Side-chain replacements in a nanobody modelled against a Micrococcales glycosyl hydrolase family protein

The surface covered by the starting nanobody consisted of several strands, their adjoining loops and a proline-rich tail near the C terminus, with hydrophobic patches bordered by charged side chains. It belonged to a glycosyl hydrolase family protein from Micrococcales, of which the sequence used may be one domain. All structures and outcomes were computational predictions, and none was confirmed by experiment.

Target sequence: MAPHRGWTPREGVVEATVSACPDPGFLTAVWLVGVEDASPDDSGEITVAELFGDRVGPAASTVRCGVKAVNDPRLVTDLADVDLPVDATRPHRYAAAWGEEGVGLYVDGRLVHAVGQTLRYPLQLLVDLFELPGLDGDAGPRDPAAYPRTARVHEVRAWRSPPRPSLPG

Starting nanobody: QVQLVESGGGLVRPGGSLRLSCAASGSSFSLYLMGWYRQAPGKQRELVARINVFGKTEYADSVKGRFTISRDNAKNAVYLQMNSLKPEDTAVYYCNADPNLYGDDQYWGQGTQVTVSS

Co-folded model of the target and the binder:
Amino acid sequence: MAPHRGWTPREGVVEATVSACPDPGFLTAVWLVGVEDASPDDSGEITVAELFGDRVGPAASTVRCGVKAVNDPRLVTDLADVDLPVDATRPHRYAAAWGEEGVGLYVDGRLVHAVGQTLRYPLQLLVDLFELPGLDGDAGPRDPAAYPRTARVHEVRAWRSPPRPSLPG
Amino acid sequence: QVQLVESGGGLVRPGGSLRLSCAASGSSFSLYLMGWYRQAPGKQRELVARINVFGKTEYADSVKGRFTISRDNAKNAVYLQMNSLKPEDTAVYYCNADPNLYGDDQYWGQGTQVTVSS
Repeated sequence: MAPHRGWTPREGVVEATVSACPDPGFLTAVWLVGVEDASPDDSGEITVAELFGDRVGPAASTVRCGVKAVNDPRLVTDLADVDLPVDATRPHRYAAAWGEEGVGLYVDGRLVHAVGQTLRYPLQLLVDLFELPGLDGDAGPRDPAAYPRTARVHEVRAWRSPPRPSLPG
Repeated sequence: QVQLVESGGGLVRPGGSLRLSCAASGSSFSLYLMGWYRQAPGKQRELVARINVFGKTEYADSVKGRFTISRDNAKNAVYLQMNSLKPEDTAVYYCNADPNLYGDDQYWGQGTQVTVSS
């Protein structure tokens, strides 16, 4: 492993513990993107979690997750919007596991979406807070005190292989 | 929450066949890693076969070529076809469902007895 390349696994598990930004004009995103060193086709993405500020709240939240082809002709975009009875503005664990069989997307350790495609090139983890002017572009200035514009990353963990089920005790 | 009910166990002569069925309740059956485990008296429970959400199978070495796991997501069911049965296959067989990344909080059926005897 080259010391200056950073962590770019070809398969494994990534988990981020995140509190989503509740501002309706913002998107909290945890995602993996292809490292295009070998080919510009290596552009696919695993969307570990996209959390739209207008779709998170104390009773329920929507988590968007899956695979985006982007410019990779070997992939077909497969994204799901999963409604969960959780408050995504509080800390929750969002994970992706990928390997030969495909990609699994998890919230708090529970599989919520599975994609029978995989990405066979190095991936880089990104965590971002995006402003979405189209969602809020016709509204006047917002009161920032009413809608905090922060997301928090509490922890990131990674494995080289998907976890295996425990054997019965 | 998932509830699992096994059926199809019984007494069979060596060389015979049985088909175990596991009916699952609850939503999201298609998202579970499903499996069959077995436990003989005085022994630890051991994996027999698993089938993941993509249909990929894994078998214990002792049953490869004789047993086949399959799933039917439309019926919320998983099956174990057991051929060329041997006395060593005698055990209680358990259905297992694992929806979890970490392999904890798995769901288990109550078990079905398989006895292979002359």

Residues were numbered sequentially along each chain, without an antibody numbering scheme. Initially, the binder's CDR1 touched target Leu111 and Val112, CDR2 lay near target Glu101, and CDR3 made backbone hydrogen bonds to target Gly109 and Leu111. CDR3 and parts of the framework also met the tail. Every replacement was made in the binder, and each design was compared with the parent sequence, meaning the best design up to that point.

The first design had phenylalanine in place of Asn100, a CDR3 residue that only grazed target Gly109 and Arg110. This binder was predicted to engage the target less tightly than the parent sequence did. It could not be placed reliably, possibly because the ring was too bulky for a position so close to the target backbone.

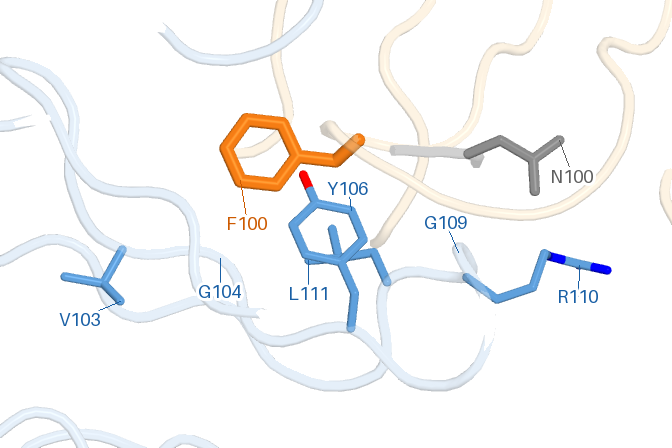
Phenylalanine in place of Asn100, overlaid on the earlier pose near target Gly109 and Arg110, with the old side chain gray, the new one orange and target residues blue. Throughout, dashed lines are the polar contacts of just the one model drawn; the text counts only contacts that most of the models share.

The second design combined proline in place of Asn52 in CDR2 with asparagine in place of Asp104 in CDR3. Asn52 had brushed target Glu101, and Asp104 had no consistent partner. The predicted interaction lost strength, and the binding position was uncertain. Proline may have strained CDR2, but the two effects could not be separated.

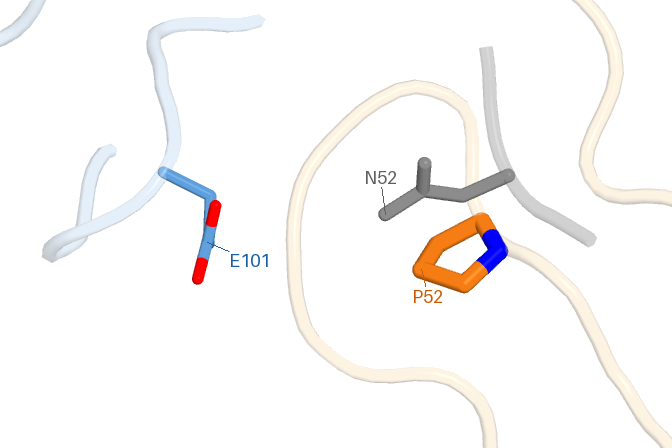
Proline in place of Asn52, beside target Glu101.

In CDR2, Lys56 formed salt bridges with target Glu100 and Glu101. Valine in place of Lys56 yielded a binder expected to grip about as firmly as the parent sequence, which was retained. Valine still rested against Glu101 but could form neither salt bridge. Those charge pairs therefore seemed to add little, as is common when water competes for them.

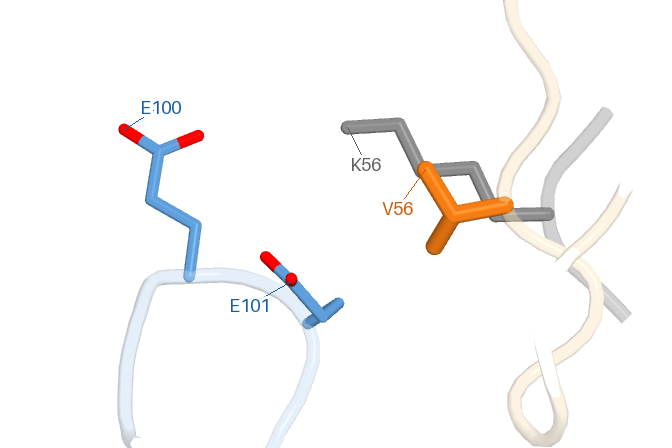
Valine in place of Lys56, with target Glu100 and Glu101.

Valine in place of Leu101 was paired with alanine in place of Tyr107, both in CDR3. Leu101 had lain against target Val13, Tyr106, Gly109 and Pro163 and made a backbone hydrogen bond to Gly109, whereas Tyr107 had only skimmed target Arg110. The modelled binder engaged the target less tightly and had no dependable placement. Shortening the well-packed leucine was a plausible cause, although this design did not isolate it.

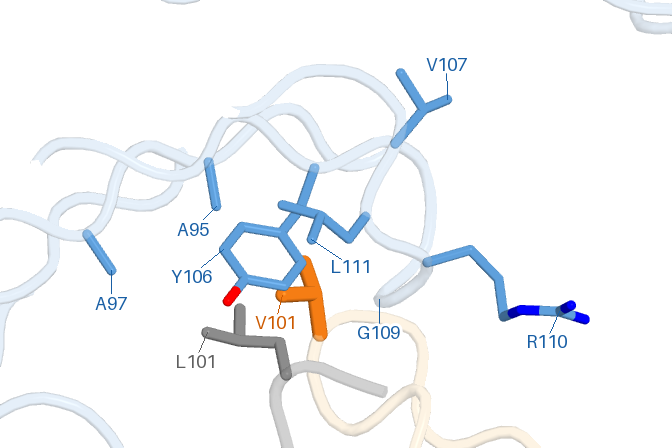
Valine in place of Leu101, overlaid on the earlier pose near target Tyr106 and Gly109.

Another design carried tyrosine in place of Leu31 in CDR1 and glutamine in place of Tyr102 in CDR3. Leu31 had contacted target Leu111 and Val112, while Tyr102 had touched target Gly109 and hydrogen-bonded to target Glu15. The computed interaction lost a great deal of strength, and no trustworthy arrangement emerged. Crowding at position 31, loss of the ring at 102, or both could have been responsible.

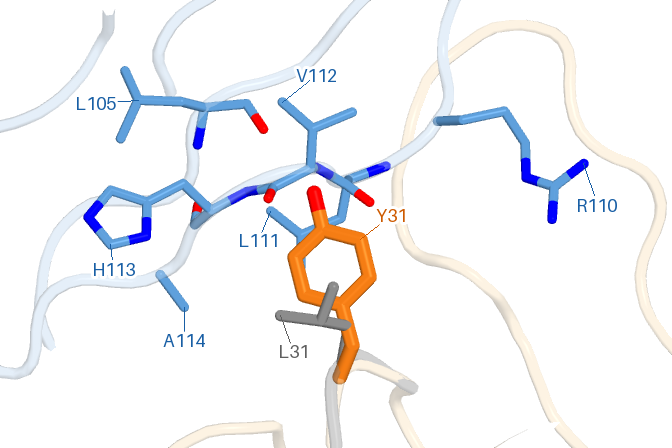
Tyrosine in place of Leu31, overlaid on the earlier pose near target Leu111 and Val112.

Pro99 in CDR3 leaned on target Arg110 and shared a backbone hydrogen bond with target Leu111. Serine in place of Pro99 yielded a binder predicted to grip more firmly, and it became the parent sequence. Serine kept the backbone bond and added a hydrogen bond to Arg110. A small polar side chain probably suited this charged neighbor, and removing the proline ring may also have relaxed the loop.

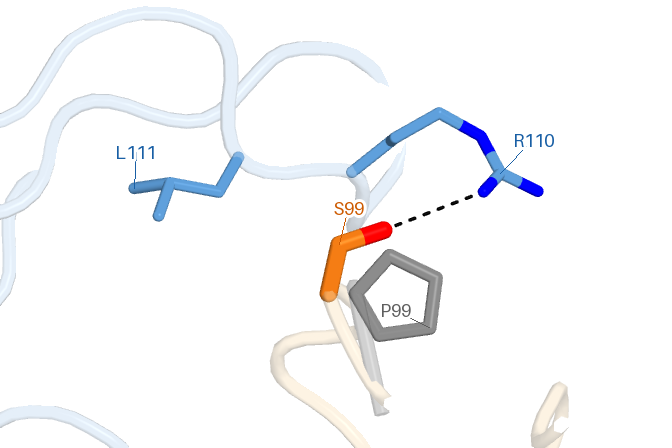
Serine in place of Pro99, with target Arg110 and Leu111.

Serine in place of Asn52 was then combined with lysine in place of Tyr107. In this parent sequence, Asn52 hydrogen-bonded to target Glu101, and Tyr107 made only glancing contact with target Arg110. The binder was predicted to engage the target more tightly, and both replacements were carried forward. Ser52 preserved the hydrogen bond, Lys107 had no stable partner, and framework Arg45 picked up a contact with target Pro168. These contacts did not clearly explain the gain, and neither replacement could be credited alone.

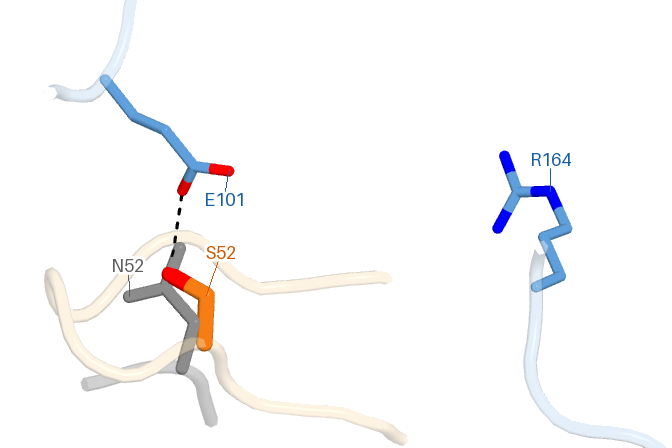
Serine in place of Asn52, with target Glu101 and Arg164.

The next design had proline in place of Ser52, the CDR2 residue now hydrogen-bonded to target Glu101. The predicted interaction weakened greatly, and the complex could not be modelled with confidence. Proline cannot donate a hydrogen bond and restricts the backbone, so it may have both removed that link and distorted the loop.

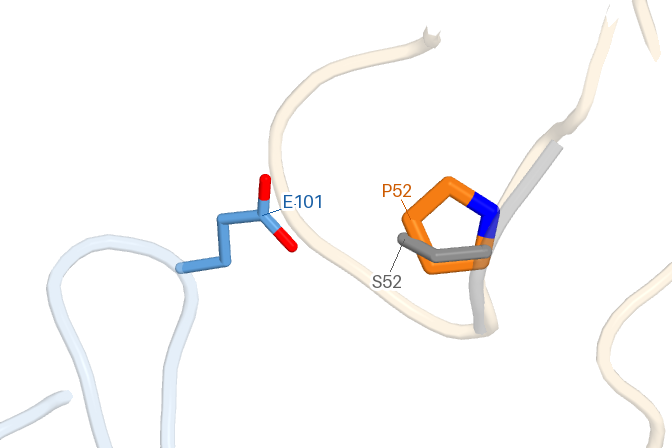
Proline in place of Ser52, beside target Glu101.

Phe54 in CDR2 spread across target Glu101, Gly102, Val103, Ala114, Val115 and Gly116. Isoleucine in place of Phe54 yielded a binder expected to grip far less firmly, with no well-defined position on the target. Hydrophobicity alone was evidently insufficient. A patch rich in glycine and other small residues probably suited a flat ring better than a branched side chain.

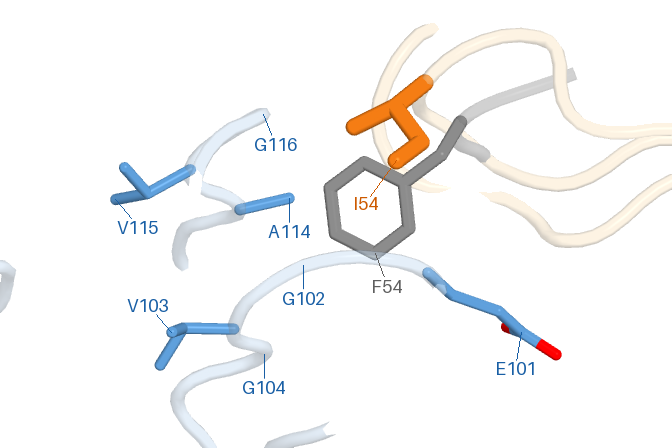
Isoleucine in place of Phe54, with target Glu101 to Gly104 and Ala114 to Gly116.

Valine in place of Leu101 was next tested alone. The leucine now contacted target Val13, Tyr106, Gly109 and Trp159 and retained its backbone bond to Gly109. This binder was predicted to engage the target far less tightly, and its placement was unreliable. Valine, one carbon shorter and branched nearer the backbone, probably could not reach as far into this hydrophobic site.

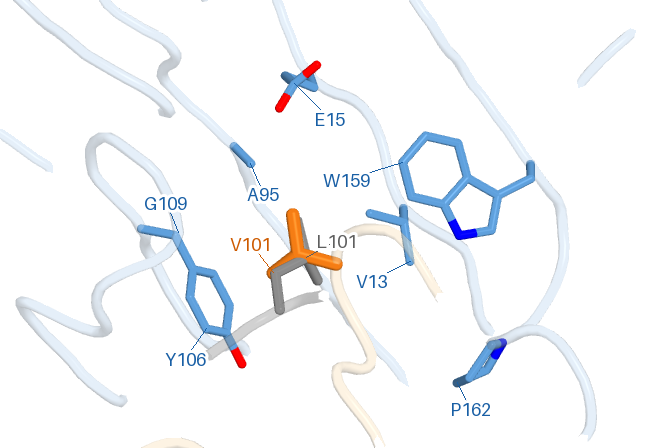
Valine in place of Leu101, with target Val13, Tyr106, Gly109 and Trp159.

Serine in place of Leu101 altered the same CDR3 contact with target Val13, Tyr106, Gly109 and Trp159. The computed interaction lost much of its strength, again without a dependable model of the complex. A short polar side chain would be expected to leave most of that nonpolar surface uncovered.

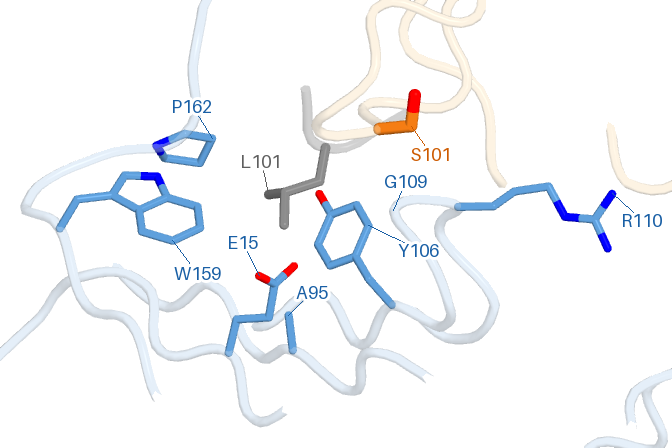
Serine in place of Leu101, overlaid on the earlier pose near target Tyr106, Gly109 and Trp159.

By this stage, Asn100 in CDR3 hydrogen-bonded to the backbone of target Gly109. Serine in place of Asn100 yielded a binder predicted to grip far more firmly, and it became the parent sequence. Serine only lightly touched target Tyr106 and Gly109, and the whole binder shifted. Framework Tyr37 and Arg45 lost their contacts with target Leu167 and Pro168, and binder Tyr102 lost a hydrogen bond to target Arg93. These losses did not explain the improvement. Taken with the phenylalanine result, it suggested that a small residue here let CDR3 settle more favorably.

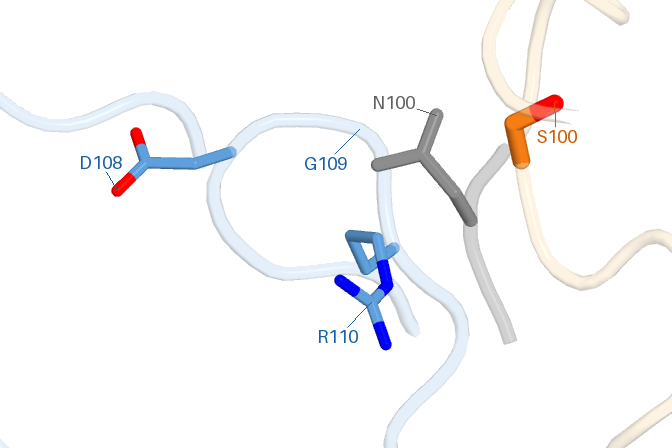
Serine in place of Asn100, with target Asp108, Gly109 and Arg110.

In the shifted complex, Arg50 of CDR2 rested against target Gly6. The binder bearing proline in place of Arg50 was predicted to engage the target about as tightly as the parent sequence, and the replacement was not kept. Proline gave up the Gly6 contact and just reached target Leu167, suggesting that the arginine contributed little.

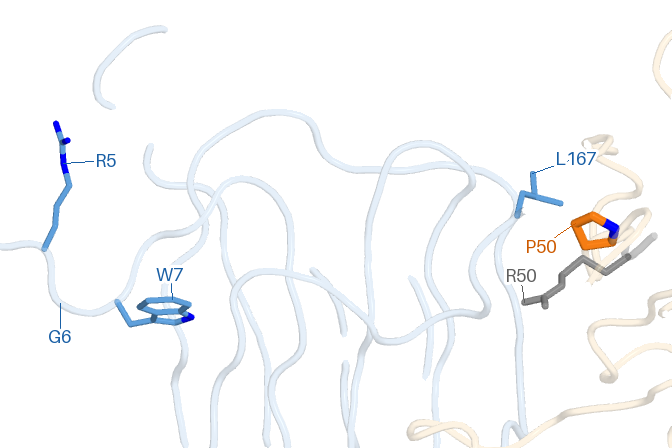
Proline in place of Arg50, with target Gly6, Trp7 and Leu167.

Lysine in place of Leu31 was combined with asparagine in place of Ser52. Leu31 had covered target Leu111, Val112 and His113, and Ser52 now sat against target Trp7. The modelled interaction lost strength. Lys31 reached only Leu111 and Val112, Asn52 left Trp7 and grazed target Glu101, and the binder moved, returning its Tyr37 to target Leu167. Either a charge on the hydrophobic patch or the larger residue at 52 might have caused the decline.

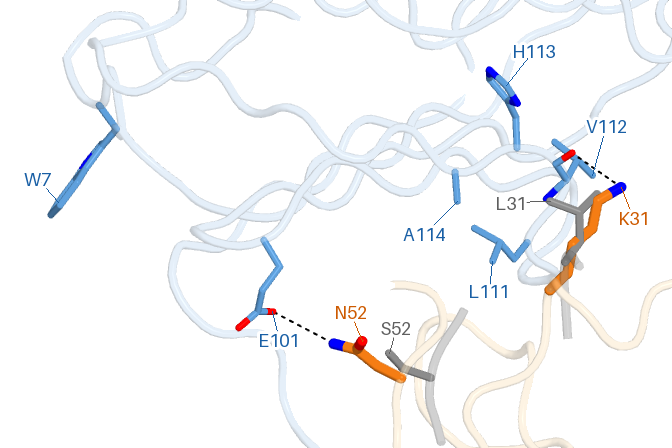
Lysine in place of Leu31 and asparagine in place of Ser52, with target Trp7, Glu101 and Leu111 to Ala114.

Gly103 in CDR3 had no lasting contact with the target in this parent sequence. Proline in place of Gly103 yielded a binder expected to grip far less firmly. The proline met target Pro165 and binder Ser100 gained a hydrogen bond to the backbone of target Gly109, but the binder shifted and its Tyr102 no longer lay against target Glu15. The loop probably needed a backbone shape that glycine allows and proline does not.

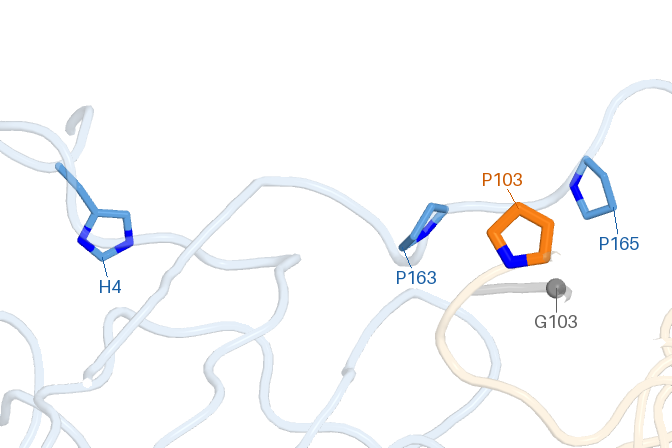
Proline in place of Gly103, with target His4, Pro163 and Pro165.

Isoleucine in place of Leu31 changed only the branching of the CDR1 side chain that covered target Leu111, Val112 and His113. The binder was predicted to engage the target less tightly. Of those three residues, isoleucine reached only Leu111, while the binder shifted and its Tyr102 touched target Pro163. Leucine's shape appeared to fit this strand better.

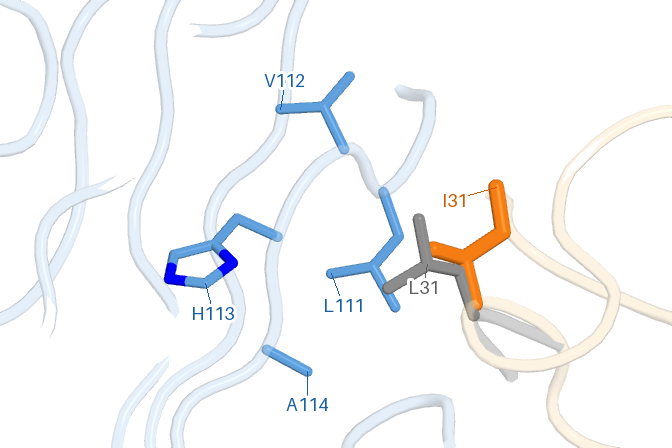
Isoleucine in place of Leu31, with target Leu111, Val112 and His113.

Alanine in place of Leu101 truncated the CDR3 residue that contacted target Val13, Tyr106 and Gly109 and bonded to the Gly109 backbone. The predicted interaction weakened greatly, and the binder could not be positioned reliably. As with valine and serine, the side chain was probably too short to fill the site.

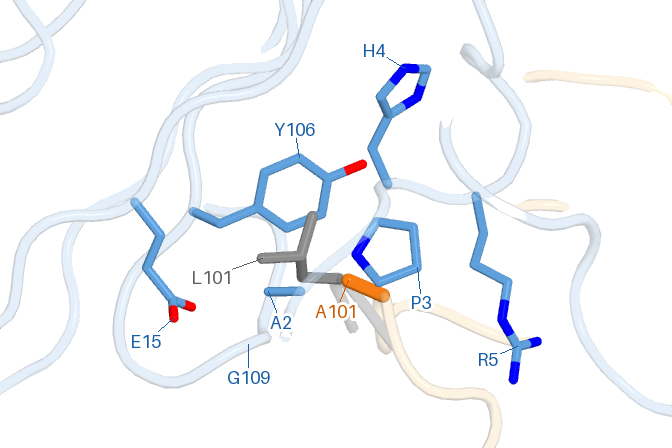
Alanine in place of Leu101, overlaid on the earlier pose near target Glu15, Tyr106 and Gly109.

The best design overall carried serine in place of Asn52, Pro99 and Asn100, and lysine in place of Tyr107. Its predicted binding was far stronger than that of the starting nanobody, and its interface was modelled with confidence.

Final nanobody: QVQLVESGGGLVRPGGSLRLSCAASGSSFSLYLMGWYRQAPGKQRELVARISVFGKTEYADSVKGRFTISRDNAKNAVYLQMNSLKPEDTAVYYCNADSSLYGDDQKWGQGTQVTVSS

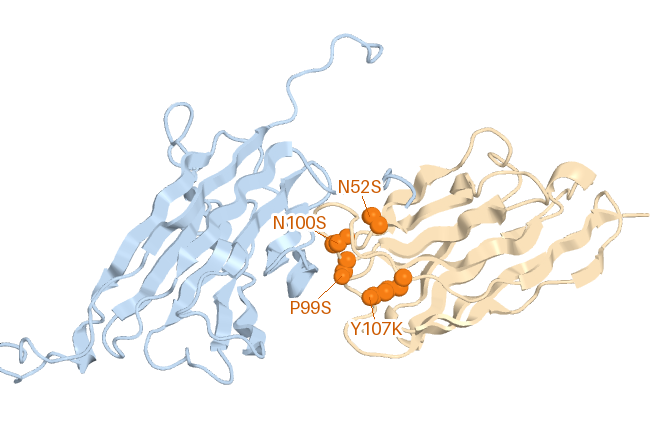
The whole final complex, with the target pale blue, the binder pale orange and side chains that differ from the start as orange spheres.

For this target, the predictions favored three hydrophobic anchors of particular shape on the binder: Leu101 against target Val13, Tyr106 and Gly109; the flat ring of Phe54 over target Gly102 and Ala114 to Gly116; and Leu31 along target Leu111 to His113. Binder residues 99 and 101 held the backbone of target Leu111 and Gly109 through hydrogen bonds. Binder Tyr102 bonded to target Glu15 and touched Trp159, and binder Asp105 paired with target Arg110, although neither binder residue was tested alone.

Around the anchors, the predictions favored small, polar serine at binder positions 99 and 100 and flexible glycine at 103. Serine at 52 and lysine at 107 were supported only as a pair. Arg50, the salt bridges of Lys56 and framework contacts with the target's tail appeared dispensable. The predictions argued against shorter residues at 101, isoleucine at 31 or 54, a bulky ring at 100, and proline at 52 or 103.